An exposed β-strand edge poses a particular chemical problem. Its backbone amides and carbonyls are already satisfied by water, so a binder must replace those hydrogen bonds accurately while accommodating the side chains around them. The target here, a ribosomal subunit interface protein from Magnetovibrio, presented such an edge beside a helix bearing both acidic and hydrophobic residues.

Target sequence: MQVPVQVSFHGCDHSDAIQSLILDRIDKIEAKYGRFTHCRVVVELPHKSPTQGKLFHINIDMGVPGSGDIVHHDRGQNPAHEDVHVALRDAFGAVENQLDKVLTKRRDEQRKAVS

Starting 72-residue minibinder: MKRIDETPVRYRDKNGREYTAIIKTERDDDGDPSYAIITLYDPDGTGSITYRFRSPDVDYEKVIIEMIEELQ

The predicted pose of the binder on its target:
């Protein structure tokens, strides 16, 4: 039984182009860090701020075998995130930083187990 | 060369609400499907849910029913 990658658009129109960018980025991340047990990406356009334009929020949830879940939820009001490409770049960058930390931690623990 | 086939399907729930899904299959150089992608569009609002599987061996009807439940 296979576990799919999920990509969702909430509060904004579906875009095949953006979906393809997301799926391609996930493939590159899995090539670098290993297969995830699950992966979910949500492109969301939440309630508008009276003083800001529409700001995209990117939510990423992925399972790392043996290490638990990596979770990224946008919560700020970064004006650059009116551009969904910038929002996606920043969100995936944050996830990769978390993955780097998790992999470094696992390597150190494996060395401690060697007699 | 990769090829992508698109098949639109319609589903109706018990309440008579109609959903549209697009099934995409990507084929490898031998013509065998390598990925299956299912997109379900929100009938009452803006948005969509997409599942991508790394194998063509997918029960599409079961998956689409599960995706409809997620929208509700």

All structures and outcomes here are model predictions, and experiments could show something different.

In the starting design, the binder's fourth strand paired with the target's first, with S48, T50 and R52 making backbone hydrogen bonds to target F9, V7 and V5, respectively. The loop before this binder strand met target C12, and the loop after it reached target Q2, D27, E30 and R35. Every replacement below was made in the binder.

## Trial 1

With T46I and R52H, predicted binding worsened. I46 extended the loop's contacts to target G11 and D13. H52 kept the strand pairing, but this shorter, mostly neutral side chain lost arginine's salt bridge to target D27 and its packing against V5. Hydrogen bonds to target Q2 also disappeared. These losses probably outweighed the new loop contacts.

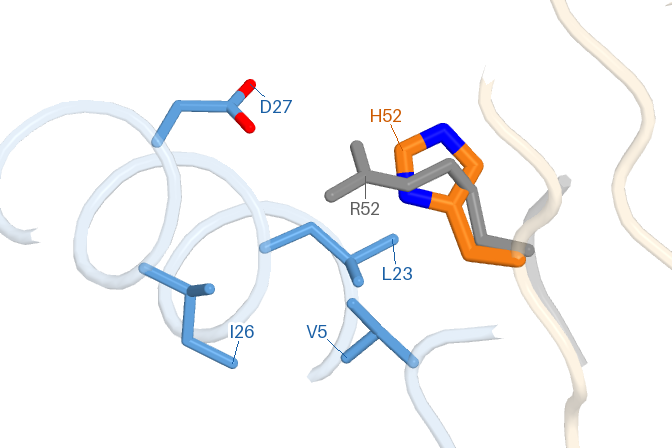
R52H near target V5, L23, I26 and D27, with the old side chain gray, the new one orange and target residues blue. The close-ups each come from a single predicted structure, whose polar contacts are dashed; the text counts only contacts that most of the models share.

## Trial 2

The variant carrying I37L, S48P, F53Q and R54M was predicted to be strongly detrimental to binding. No reliable pose emerged, so the new contacts were unknown. Proline lacks an amide hydrogen and could have disrupted the pairing of S48 with target F9, while methionine could not reproduce the salt bridges from R54 to target D27 and E30.

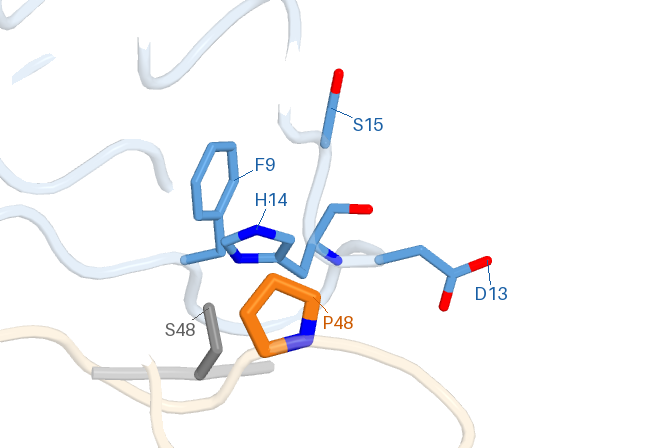
S48P laid onto the earlier design's pose, near target F9, D13, H14 and S15.

## Trial 3

For F53V and S55N, the computed binding verdict was unfavorable. The F53 ring had rested against target Q2 and P4, whereas the smaller valine only grazed V3. N55 made no lasting contact, and the hydrogen bonds from binder positions 54 and 55 to target Q2 were gone. The hold on the target's N-terminus appeared to have loosened.

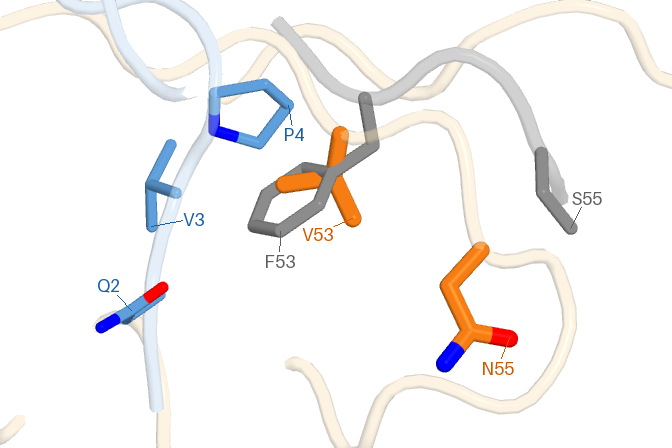
F53V and S55N beside target Q2, V3 and P4.

## Trial 4

The R27E, G47E, F53V and I68L variant was predicted to lose much affinity. E47 exchanged glycine's backbone bond to target C12 for hydrogen bonds to H10 and the G11 backbone. V53 again made little contact, and hydrogen bonds to target Q2 and Q6 were lost. Binder positions 27 and 68 had no stable target contact before or after, though they could have affected the fold.

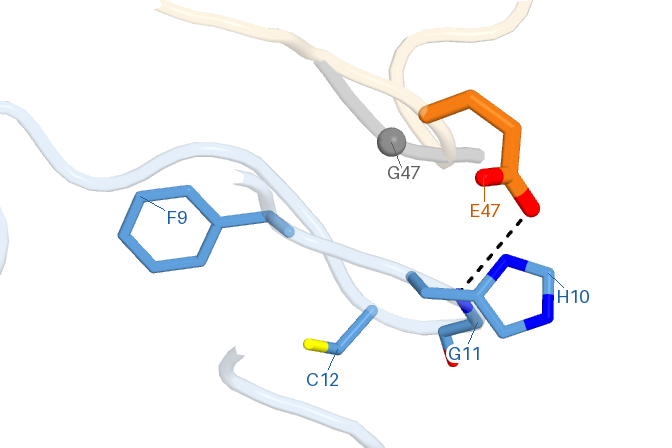
G47E beside target F9, H10, G11 and C12.

## Trial 5

Together, I37L, T50V, R52H and E70R gave much poorer modelled binding. Valine resembles threonine in shape, and V50 kept its packing, but without a hydroxyl it lost the hydrogen bond to target Q19. H52 again gave up the salt bridge to target D27. L37 remained peripheral and R70 still bonded to target Q6, making the lost polar contacts with the helix the likelier cause.

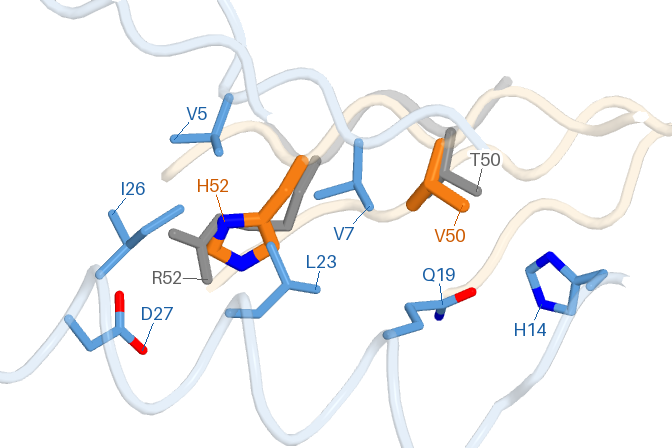
T50V and R52H among target V5, V7, H14, Q19, L23, I26 and D27.

## Trial 6

The predicted change for Y41H, F53D and S55N was a large decrease in binding. H41 still lay against target H14. D53 retained contact with target P4 but not Q2, putting a small, charged group where a broad ring had been. N55 lost its hold on target Q2, and binder K24 lost its salt bridge to target D16, so the disturbance extended across the site.

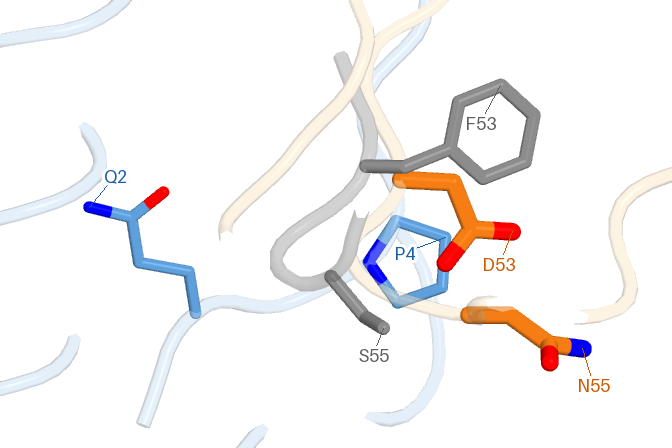
F53D and S55N beside target Q2 and P4.

## Trial 7

With Y35M, S48Q and Y51A, predicted binding worsened sharply, and the complex could not be modelled with confidence. Binder Y35 had only brushed target D27. Alanine removed the ring that had covered target P4 and Q6, and glutamine may have been too long for serine's place beside target H14. Both explanations remained conjectures.

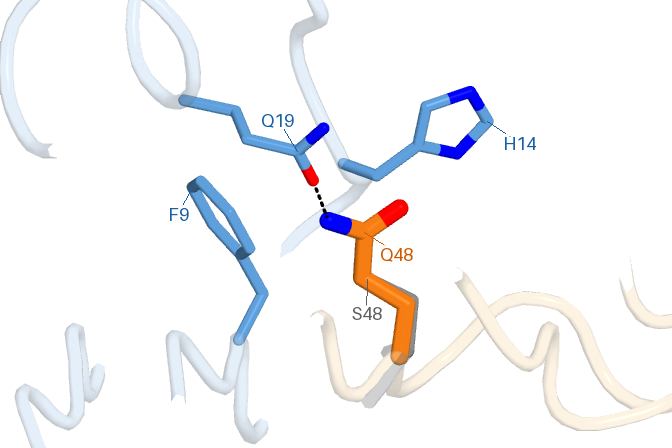
S48Q near target F9, H14 and Q19.

## Trial 8

The combination of I37L, G47D and F53Y was predicted to benefit binding. D47 gave up glycine's bond to target C12, but packed against H10 and hydrogen-bonded to it and to the G11 backbone. Binder T46 picked up a bond to the target C12 backbone. Y53 preserved the ring contacts with target Q2 and P4, and L37 stayed peripheral.

The better-connected loop plausibly helped, although E47 had made similar contacts in trial 4, where the ring at position 53 was missing. All three replacements were carried forward as the best design so far.

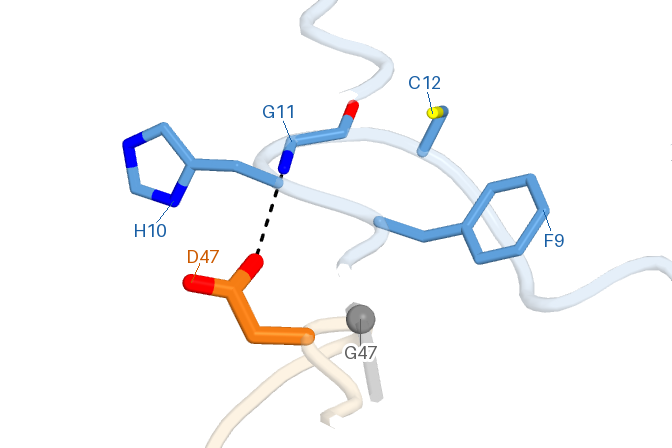
G47D beside target F9, H10, G11 and C12.

## Trial 9

For Y41R, D47E and I49E, the computed binding verdict was strongly unfavorable, with no trustworthy pose. Y41 had packed against target H14, and I49 against target Q6. Charged groups at these positions may have been costly to remove from water, and E47 lengthened the side chain facing target H10. Their effects could not be separated.

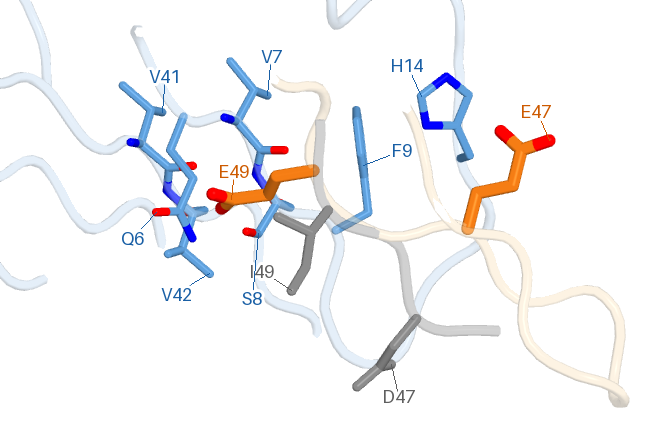
I49E and D47E laid onto the earlier design's pose, near target Q6, V7, S8, F9, H14, V41 and V42.

## Trial 10

The Y41K, I49M and R52Q variant was expected to lose affinity. K41 still contacted target H14, while M49 left target Q6 and only skimmed V7 and S8. Neutral Q52 preserved the backbone pairing but lost the salt bridge to target D27 and the packing against V5. As with H52, hydrogen bonds to target Q2 could also be lost, and here they were.

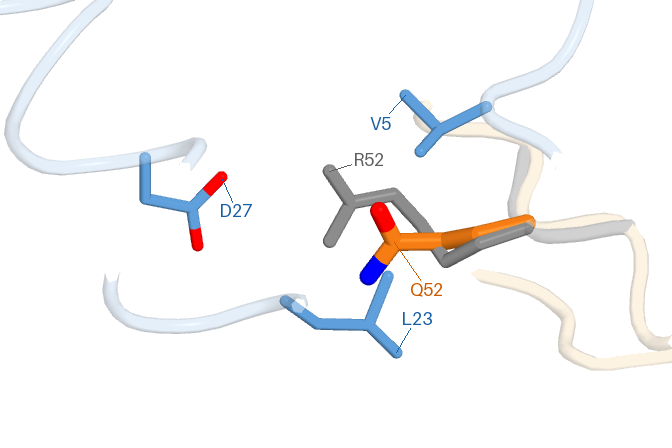
R52Q near target V5, L23 and D27.

## Trial 11

D47E, I49V, R54K and S55A together showed poorer predicted binding. E47 still bonded to target H10 but missed the G11 backbone, and V49 stayed against target Q6. K54 kept the salt bridge to target D27 while losing contact with Q2, E30 and R35. A55 touched target Q2 without a hydrogen bond. Retaining the charges was apparently not enough, perhaps because arginine's broad guanidinium engages more partners than lysine's amine.

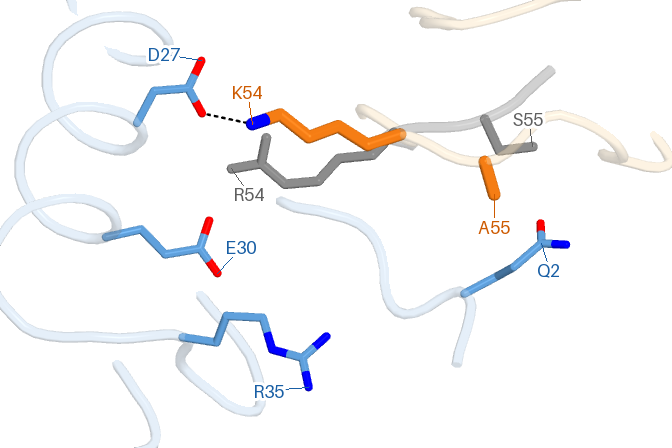
R54K and S55A near target Q2, D27, E30 and R35.

## Trial 12

For K24L, L37R, T39Y and D47N, computed binding decreased greatly. L24 forfeited the salt bridge to target D16, and N47 lay against target H10 without aspartate's hydrogen bonds. R37 and Y39 gained packing against target L23 and H14, respectively, but binder S48 lost its bond to H14 and binder R52 its packing against target V5. The added bulk may have crowded established contacts.

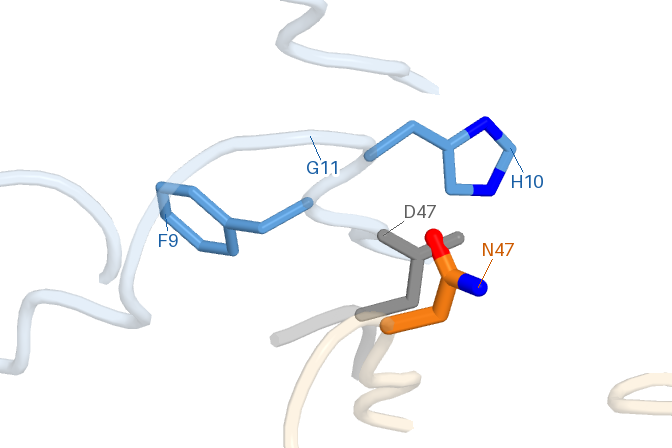
D47N beside target F9, H10 and G11.

## Trial 13

With S48T, R52E, Y53F and R54T, modelled binding worsened. T48 reproduced serine's contacts, while F53 touched target P4 but not Q2. E52 kept its packing yet placed a negative charge near target D27, and the short T54 made no salt bridges. Trading attraction for repulsion at the acidic helix probably contributed to the loss.

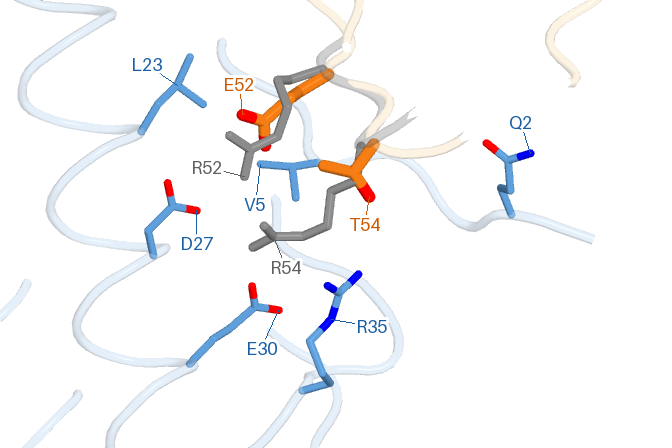
R52E and R54T among target Q2, V5, L23, D27, E30 and R35.

## Trial 14

S55P with V58I was predicted to be roughly inconsequential for binding. P55 preserved the backbone bond to target Q2, which therefore did not require serine's hydroxyl, and I58 stayed marginal. Binder R54 lost contacts with target Q2, E30 and R35 but kept D27, while binder L37 gained packing against target L23. These changes may have offset each other, and the pair was not retained.

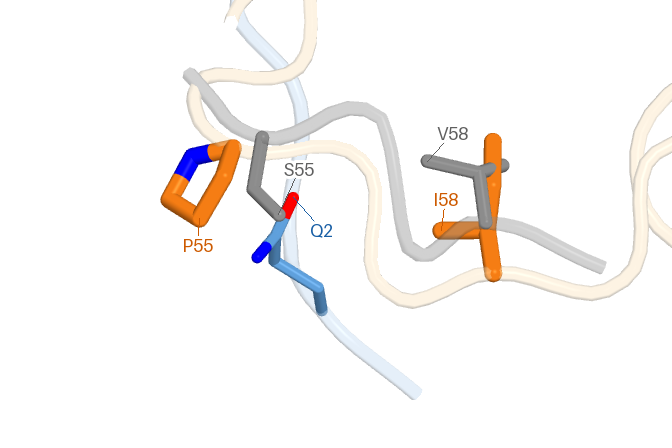
S55P and V58I beside target Q2.

## Trial 15

For S48N and R52Y, the predicted effect on binding was unfavorable. N48 kept serine's bonds and added packing against target F9. Y52 covered target V5 and L23 but offered D27 only a neutral hydrogen bond, probably a poor substitute for the salt bridge. Binder T46 and S55 also lost their bonds to target C12 and Q2, respectively.

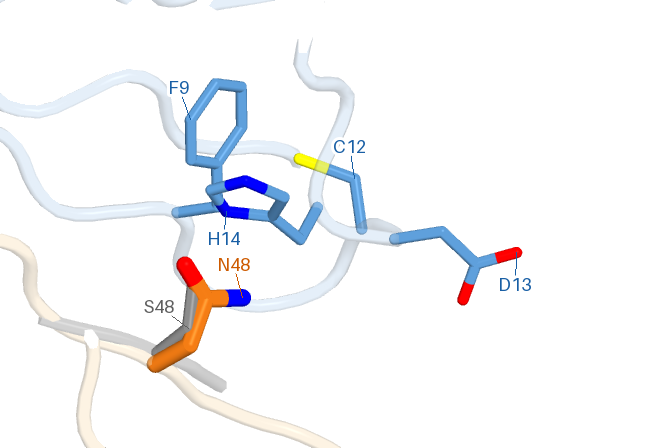
S48N near target F9, C12, D13 and H14.

## Trial 16

The N15R, D28E, I49L and S55N variant was predicted to gain affinity. Binder positions 15 and 28 remained without stable target contacts, and L49 touched target Q6, V7 and S8 only lightly. N55 kept the backbone bond to target Q2, unlike in trials 3 and 6, where position 53 had lost its ring.

Binder E70 gained a salt bridge to target R40, while binder T46 lost its bond to target C12. The bridge may have helped, but no single replacement could be credited. All four entered the best design so far.

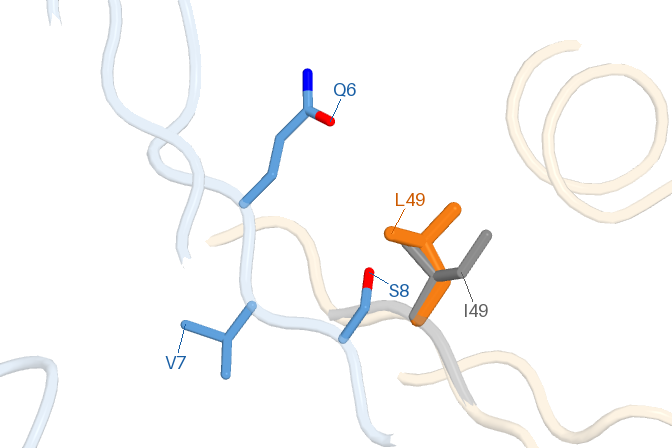
I49L beside target Q6, V7 and S8.

## Trial 17

M1S and E26V showed better predicted binding and were carried forward. Neither binder position had a stable target contact before or after, and the bridge from binder E70 to target R40 disappeared, so the contacts did not explain the gain. Valine favors β-strands and might have steadied the binder's second strand.

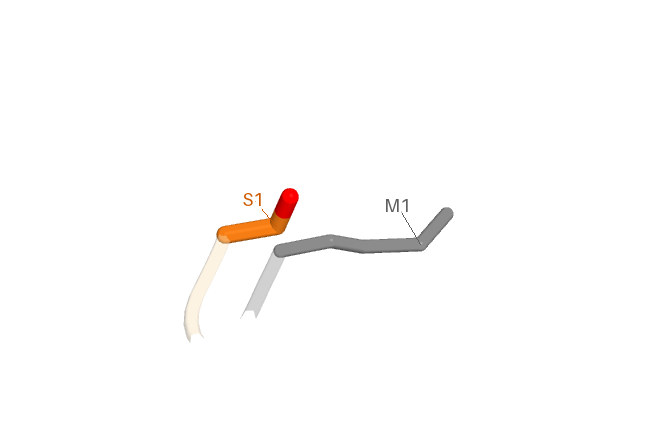
M1S, with no target residue close enough to be drawn.

## The final design

The best design overall came from trial 17 and combined M1S, N15R, E26V, D28E, I37L, G47D, I49L, F53Y and S55N. It had a confidently modelled interface and was predicted to bind far better than the starting design.

Final sequence: SKRIDETPVRYRDKRGREYTAIIKTVREDDGDPSYALITLYDPDGTDSLTYRYRNPDVDYEKVIIEMIEELQ

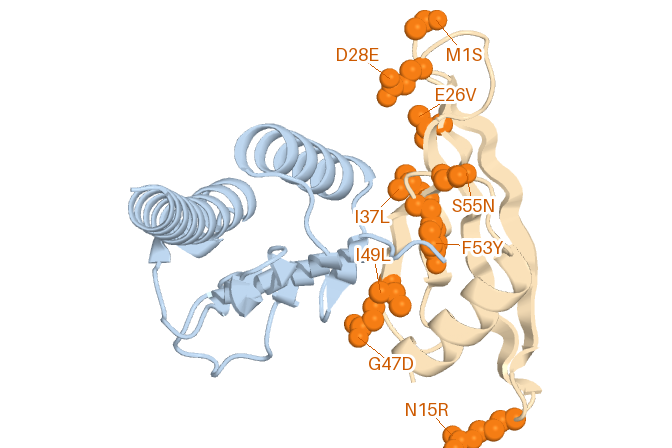
The final complex, with the target pale blue, the binder pale orange and side chains that differ from the start shown as orange spheres.

## What the target wanted

Because replacements came in groups, the preferences at individual positions were inferences. The predictions favored an intact strand pairing through binder positions 48, 50 and 52, with serine beside target H14 and a threonine hydroxyl for target Q19. They favored arginine at binder positions 52 and 54, facing target D27 and E30, and lysine at position 24, facing target D16. Every variant that replaced one of these basic residues fared worse.

Aromatic rings were favored at binder position 41, against target H14, and at positions 51 and 53, over the target's N-terminal stretch. Aspartate at binder position 47 suited the target's H10–G11 turn, an aliphatic residue suited position 49, and position 55 tolerated several side chains provided its backbone still reached target Q2.

The predictions argued against proline or glutamine at binder position 48, acids at 49 or 52, small side chains in place of the rings at 51 and 53, and extra bulk obtained at the expense of existing salt bridges and hydrogen bonds.